The target is the phage head-tail adaptor (modular protein) from Hyphomicrobiales.

Target sequence: MCKCGADFASSANTRIAVQSFVATDDDAGGREETWQDAFSAWAVVEPMAGREIYVNAQLQSRVDARITIRYRADLSDTTQAAKNRVKVGTRTYNITAVRNLSGDMKTEGTEFQQLFCVEGEPS

Starting minibinder sequence: SNEEIEEALKFGTNVLMKARYFSAEELRAFLAEFKRRFEAYPGKSESQKDEYEHIVAAFERAIREQ

The two are predicted to dock like this:
């Protein structure tokens, strides 16, 4: 019997920075839109070669990387997570979906998150 | 130094990635080692202290669940 995935826990060898999008009005009546550092973490970054992947029964038509971190409540909802981006060195990843996982890395839970990302323009 | 603090956080994170393969006794030993490595170096940022506390809590949950 195949132990599918031979689920070797990947190592969190990549330090990532997560940034949140903040829009504020300036004193001149303009609108400032900035990316601000929210936190850093050790992560597993797995290249996905732009493939299509189902996440939470929805098709993600392009996934460039799957980034695994410890669970954070503020990233647990895809809509809220999508207001964030991930910086990995000089690369920028936009979050399009999130899967929340238990400690077994297979069932739903609140120990880990997989962030499904599309690489974007550095800025 | 900051590099040593980051390596301690990396160590704790990676043990937790594999926590399902360890007994409670092994996890207690890893938690003790994690604390020792993290606490050895001064100059921790608030973000690093927050990350440390999250990791300790995760170890304690994993130990309870074994």
């Amino acid at each position: 019997m195949c132990k599918c995935g031979a689920d070797f826990a990947s190592s969190a060898n990549t330090r990532i920075a997560v940034q949140s999008f903040v829009a504020t009005d300036d004193d001149a009546g303009g609108r400032e839109e900035t990316w601000q550092d929210a936190f850093s973490a050790w992560a597993v970054v797995e290249p996905m070669a732009g493939r299509e992947i189902y996440v939470n029964a929805q098709l993600q038509s392009r996934v460039d990387a799957r980034i695994t971190i410890r669970y954070r409540a503020d990233l647990s909802d895809t809509t809220q997570a999508a207001k964030n981006r991930v910086k990995v060195g000089t690369r920028t990843y936009n979050i399009t979906a999130v899967r929340n996982l238990s400690g077994d890395m297979k069932t739903e839970g609140t120990e880990f998150q997989q962030l499904f990302c599309v690489e974007g323009e550095p800025s | 130094s900051n590099e040593e603090i980051e390596e301690a956080l990396k160590f704790g994170t990676n043990v937790l990635m594999k926590a399902r393969y360890f007994s409670a006794e092994e996890l207690r030993a890893f938690l003790a080692e994690f604390k020792r490595r993290f606490e050895a170096y001064p100059g921790k940022s608030e973000s690093q202290k927050d990350e440390y506390e999250h990791i300790v809590a995760a170890f304690e949950r994993a130990i309870r669940e074994q």

All structures and binding effects described here are computed predictions, not measurements.

## Step 1: N14Y

Asn14, in the binder's helix 1, rests against target Ser11 and Ala12 and hydrogen-bonds to the Ala12 backbone. What is the expected effect of N14Y on binding?

Prediction: It is expected to diminish binding greatly. The variant has no reliable docked position, perhaps because tyrosine is too bulky to lie so close to this target loop. The starting design remains the template, the best design so far.

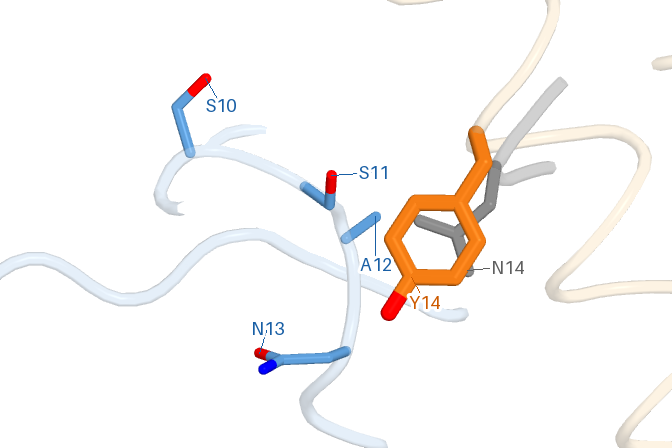
N14Y beside target Ser10 to Asn13, with the old side chain gray, the new one orange and target residues blue. Dashes in these pictures mark polar contacts in a single prediction; the text follows the consensus of the predictions, so the two can differ.

## Step 2: E51Y

Glu51, in the binder's helix 3, forms a salt bridge with Arg15 on a target strand. If E51Y is made, does binding suffer?

Prediction: Yes, predicted binding suffers badly, and the binder's placement becomes uncertain. A likely cause is the loss of the negative charge that complements Arg15. The template stays.

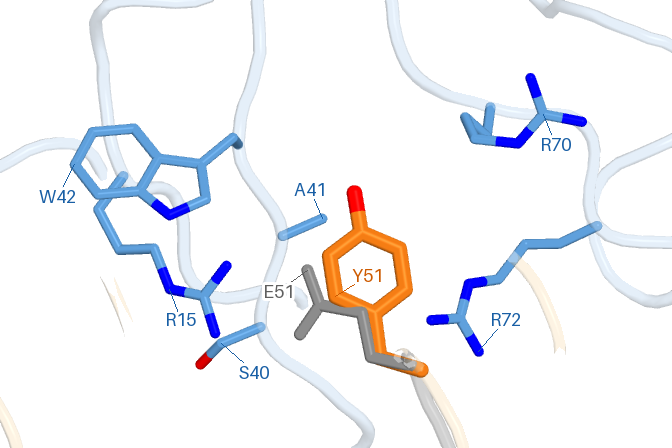
E51Y laid onto the template's pose, near target Arg15, Ser40 and Trp42.

## Step 3: L9Y

Leu9, in the binder's helix 1, only grazes target Arg15 and Trp42. What does L9Y mean for target engagement?

Prediction: Probably much weaker engagement, with no dependable arrangement of the complex. Leucine's light contacts do not explain so large a loss, though the position may lack room for an aromatic ring. The template keeps Leu9.

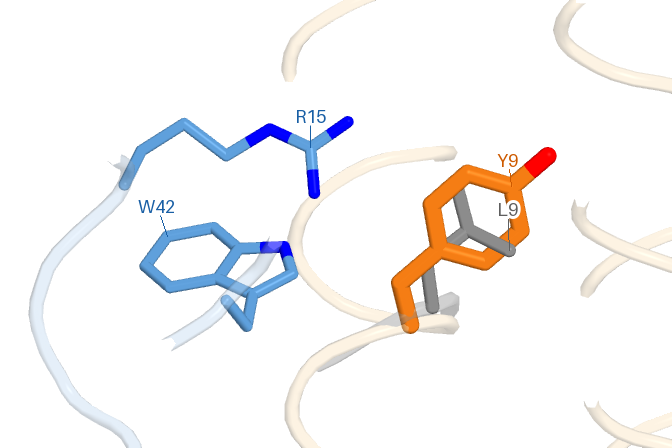
L9Y laid onto the template's pose, near target Arg15 and Trp42.

## Step 4: A57E

Ala57, in the binder's helix 3, makes no lasting contact with the target. How does binding fare after A57E?

Prediction: Modelled binding improves. Glu57 has no regular target partner either, so contacts do not explain the gain. A57E joins the template.

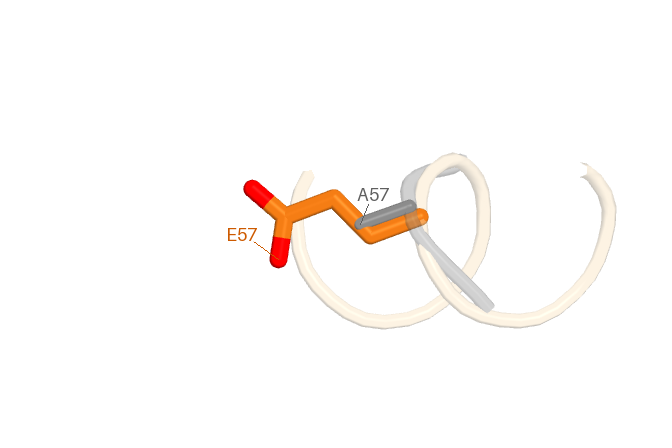
A57E, with no target residue close enough to be drawn.

## Step 5: R20H

Arg20, in the binder's helix 1, brushes target Gly103, Asp104 and Met105. Is the R20H variant a weaker or stronger partner for the target?

Prediction: Weaker, the calculation suggests. His20 keeps none of these contacts steadily, possibly because its short, rigid side chain cannot reach the target loop as a flexible one can. Arg20 stays.

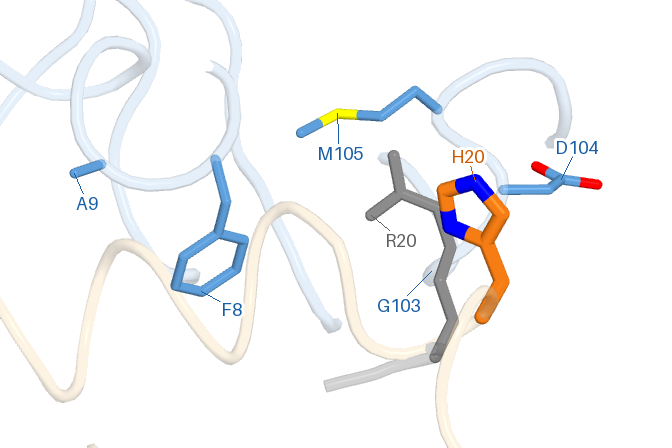
R20H near target Phe8, Gly103, Asp104 and Met105.

## Step 6: E51T

The template's Glu51 still pairs with target Arg15. What effect is E51T expected to have on binding?

Prediction: It is expected to diminish binding sharply, leaving no convincing docked structure. Small threonine and large tyrosine fare alike, which points to the missing salt bridge more than to bulk. Glu51 is retained.

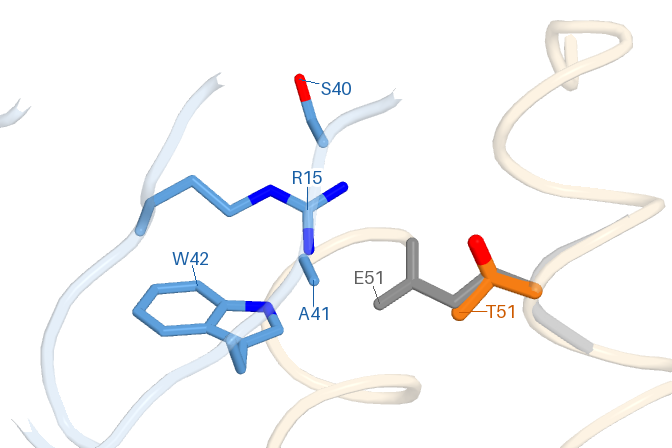
E51T laid onto the template's pose, near target Arg15, Ser40, Ala41 and Trp42.

## Step 7: Y21N

Tyr21, at the end of the binder's helix 1, makes glancing contact with target Asp7. Would Y21N help or hurt binding?

Prediction: It would hurt predicted binding. Asn21 has no stable target contact, although binder Arg20 now settles against target Gly103. The aromatic ring may offer useful surface that asparagine lacks. The template is unchanged.

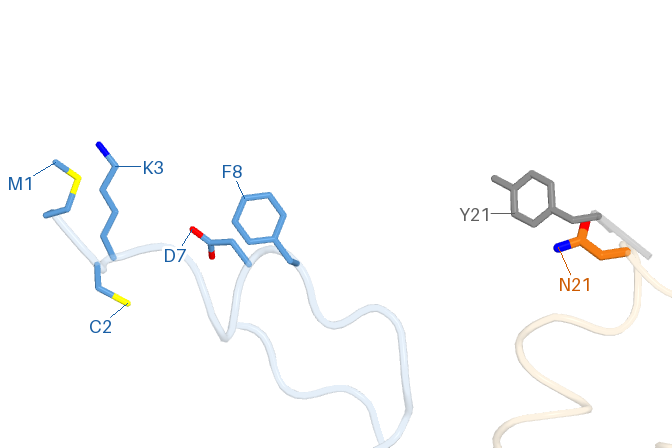
Y21N near target Lys3, Asp7 and Phe8.

## Step 8: Y21A

Y21A replaces the same binder tyrosine, lightly touching target Asp7, with alanine. What is the consequence for target engagement?

Prediction: Probably weaker engagement. Ala21 holds no target contact, and binder Glu6 loses a hydrogen bond to target Trp42, while binder Arg20 again meets target Gly103. Alanine suits helices well, so the missing ring is a likelier cause than helix stability. Tyr21 stays.

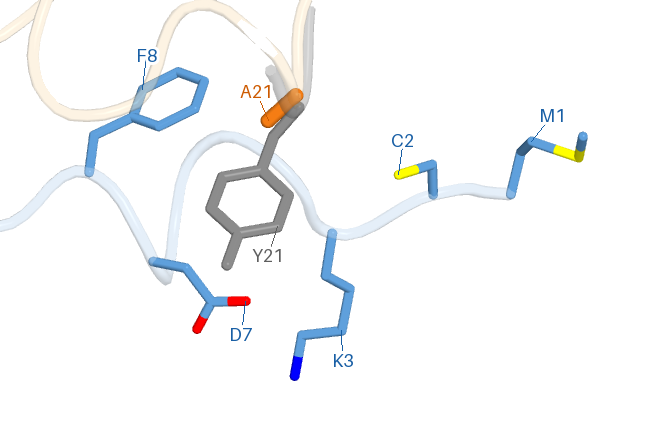
Y21A near target Lys3, Asp7 and Phe8.

## Step 9: E26I and R61K

Glu26, in the binder's helix 2, has no regular target contact. Arg61, in its helix 3, forms a salt bridge with target Glu111 but lies near the like charge of target Arg70. How does binding come through E26I and R61K together?

Prediction: Computed binding weakens greatly. Ile26 stays out of contact, while Lys61 keeps the salt bridge, lies against Glu111 and hydrogen-bonds to the side chain and backbone of target Thr110. Binder Arg20 also bonds to the target's Gly103 backbone. These added contacts do not explain the loss, and neither replacement can be blamed alone. Neither is kept.

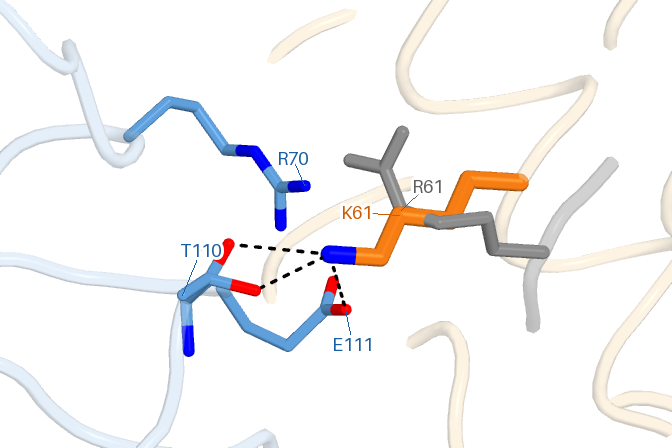
R61K near target Arg70, Thr110 and Glu111.

## Step 10: F22M

Phe22 sits in a binder loop and has no persistent contact with the target. Does F22M make a weaker or stronger partner?

Prediction: Weaker, as modelled. Met22 also lacks a target partner, so the contacts give no reason. Phenylalanine might instead support the binder's own fold. The template keeps Phe22.

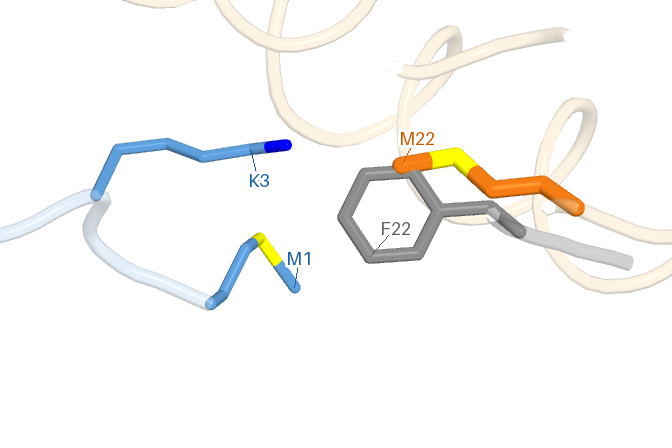
F22M with target Met1 and Lys3.

## Step 11: Y21M

Y21M puts methionine in place of the binder tyrosine that skims target Asp7. What is the expected effect on binding?

Prediction: It is expected to diminish binding. Met21 finds no lasting contact. Binder Arg20 gains a hydrogen bond to the target's Gly103 backbone, and binder Glu6 loses one to target Trp42. Polar, small and flexible hydrophobic replacements all fall short, suggesting that tyrosine's ring or hydroxyl matters. Tyr21 remains.

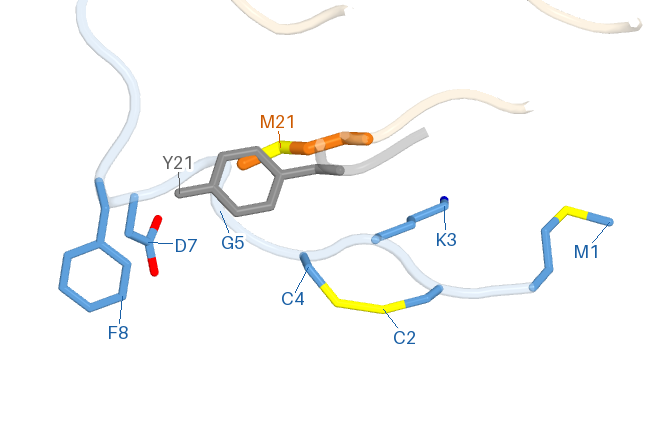
Y21M near target Met1 to Gly5, Asp7 and Phe8.

## Step 12: K10Y

Lys10, in the binder's helix 1, lies against Asn13 and Trp42 on the target's strands. If K10Y is made, does binding suffer?

Prediction: Yes, modelled binding suffers severely. Tyr10 touches the same two residues, but binder Glu6 loses a hydrogen bond to Trp42. That alone hardly explains so large a drop, and lysine's charge or flexibility may matter. Lys10 stays.

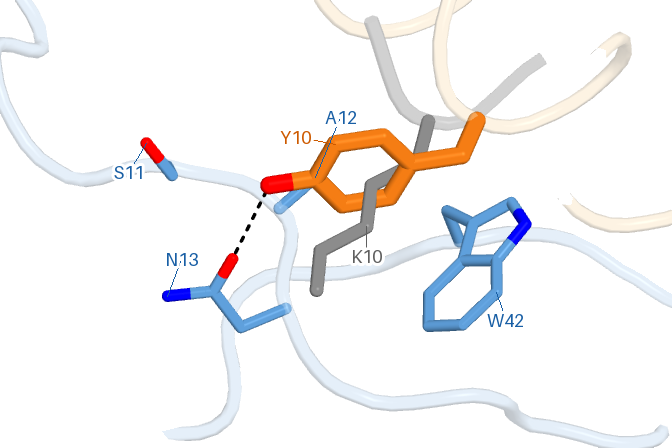
K10Y near target Ser11, Ala12, Asn13 and Trp42.

## Step 13: E6D and S47L

Glu6, in the binder's helix 1, rests on target Arg15, forms a salt bridge with it and makes two hydrogen bonds to target Trp42. Ser47, in the binder's helix 3, just reaches target Phe39 and Ser40. What do E6D and S47L together mean for engagement?

Prediction: Probably stronger engagement. Asp6 keeps the salt bridge and the backbone hydrogen bond to Trp42, while Leu47 nestles against target Asp37 and Phe39. Binder Lys10, Leu16 and Arg20 gain hydrogen bonds to target Asn13, Arg70 and Gly103, respectively. Leucine covering the aromatic Phe39 is a plausible benefit, but the two replacements' effects cannot be separated. Both enter the template.

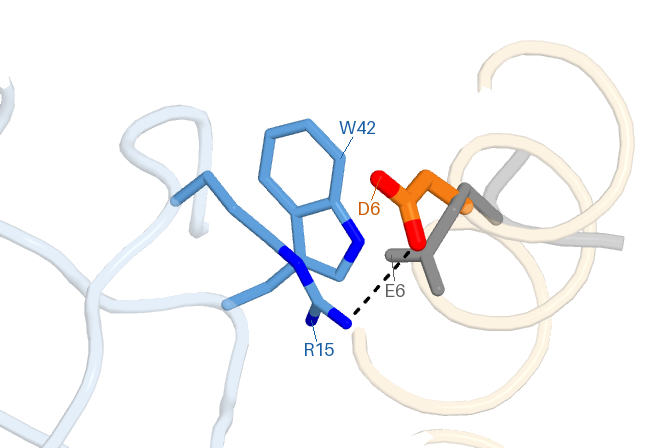
E6D near target Arg15 and Trp42.

## Step 14: A58D

Ala58, in the binder's helix 3, makes only faint contact with target Arg70. How does binding fare after A58D?

Prediction: Computed binding improves. Asp58 forms a salt bridge with Arg70, and binder Met17 gains contact with target Ala12. The new negative charge probably complements Arg70 and may ease its repulsion of binder Arg61. A58D is carried forward.

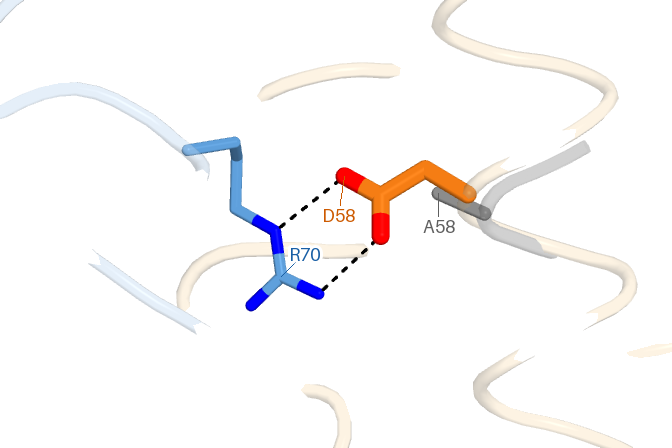
A58D beside target Arg70.

## Step 15: L16Q

Leu16, in the binder's helix 1, leans on target Arg70 and hydrogen-bonds to it through its own backbone. Is the L16Q variant a weaker or stronger partner?

Prediction: Apparently neither, as predicted binding is about the same. Gln16 keeps both interactions, although binder Tyr21 loses the contact it now has with target Phe8. The backbone bond needs no particular side chain, and glutamine seems long enough to lie along Arg70. The template keeps Leu16.

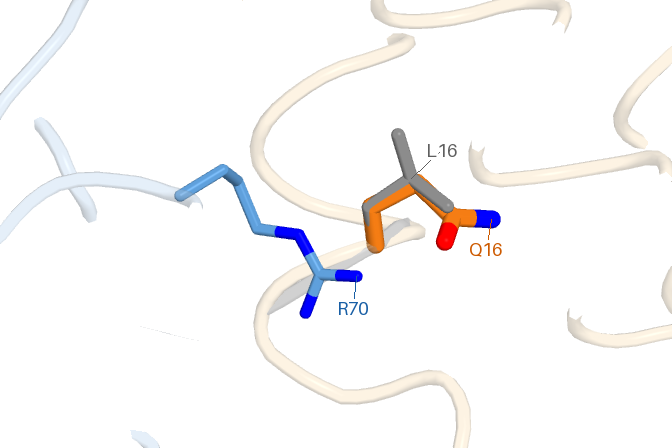
L16Q beside target Arg70.

## Step 16: R20Q

Binder Arg20 now sits against target Gly103 and Asp104 and hydrogen-bonds to the Gly103 backbone. What is the expected effect of R20Q?

Prediction: It is expected to have essentially no effect on binding. Gln20 keeps the hydrogen bond without the packing, and binder Tyr21 loses contact with target Phe8. A flexible hydrogen-bond donor may be enough here even without a charge, though the comparison with histidine involves an earlier template. Arg20 is retained.

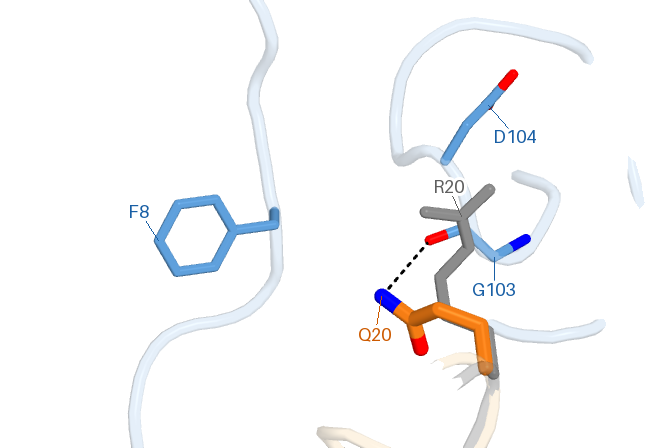
R20Q near target Phe8, Gly103 and Asp104.

## Step 17: H54I

His54, in the binder's helix 3, rests against Arg72 in a target loop. If H54I is made, does binding suffer?

Prediction: No, modelled binding holds about steady. Ile54 only grazes Arg72, binder Tyr21 parts from target Phe8, and binder Glu51 loses a hydrogen bond to target Ser40. These contacts may contribute little, or isoleucine may compensate in some unseen way. The template is unchanged.

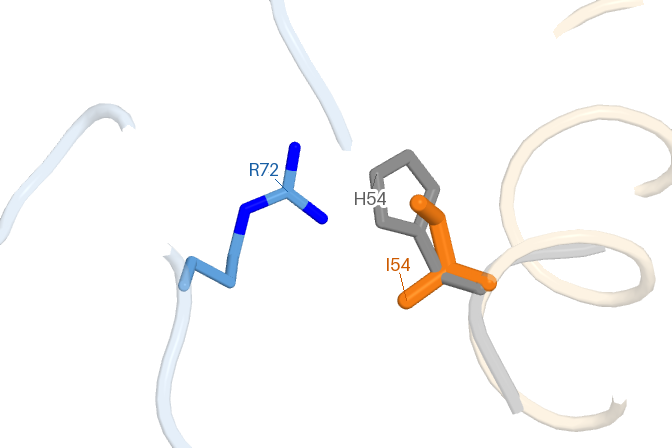
H54I beside target Arg72.

## What this target wants from a binder

The best design overall is the template from step 14. It carries E6D, S47L, A57E and A58D, has a confidently modelled interface and is predicted to bind far better than the start.

Final sequence: SNEEIDEALKFGTNVLMKARYFSAEELRAFLAEFKRRFEAYPGKSELQKDEYEHIVEDFERAIREQ

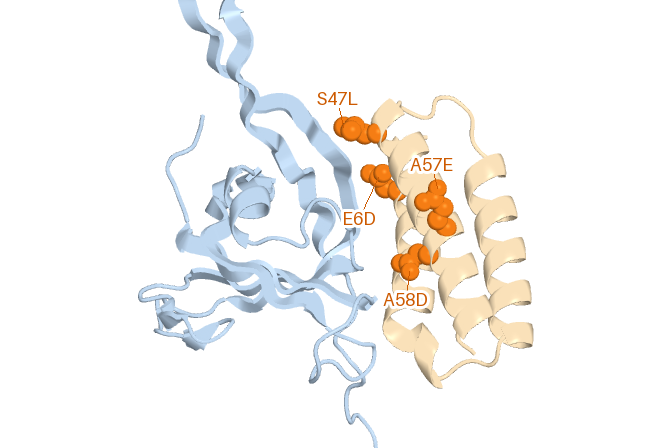
The final complex, with the target pale blue, the binder pale orange and side chains that differ from the start as orange spheres.

The predictions favor acidic side chains facing the target's arginines: binder Asp6 and Glu51 at Arg15, Asp58 at Arg70, and Asp50 at Arg72. The evidence is most direct for Glu51 and Asp58, while Asp50 is never varied. Helix 3 also does well with hydrophobic Leu47 against target Phe39, tested only alongside Asp6, and with Glu57, whose benefit is unexplained.

Along the binder's helix 1, they favor flexible Lys10 across target Asn13 and Trp42, compact, polar Asn14 at the target's Ala12 backbone, and arginine or glutamine at position 20 to reach target Gly103. Binder Thr13 and Met17, both untested, add packing against target Trp42 and Phe112, respectively. Binder position 16 tolerates glutamine, and position 54 tolerates isoleucine.

The predictions argue against tyrosine at binder positions 9, 10 and 14, uncharged residues at 51, histidine at 20, and the E26I and R61K pair. They also favor keeping the aromatic Tyr21 and Phe22, so a binder residue with little target contact is not necessarily free to change.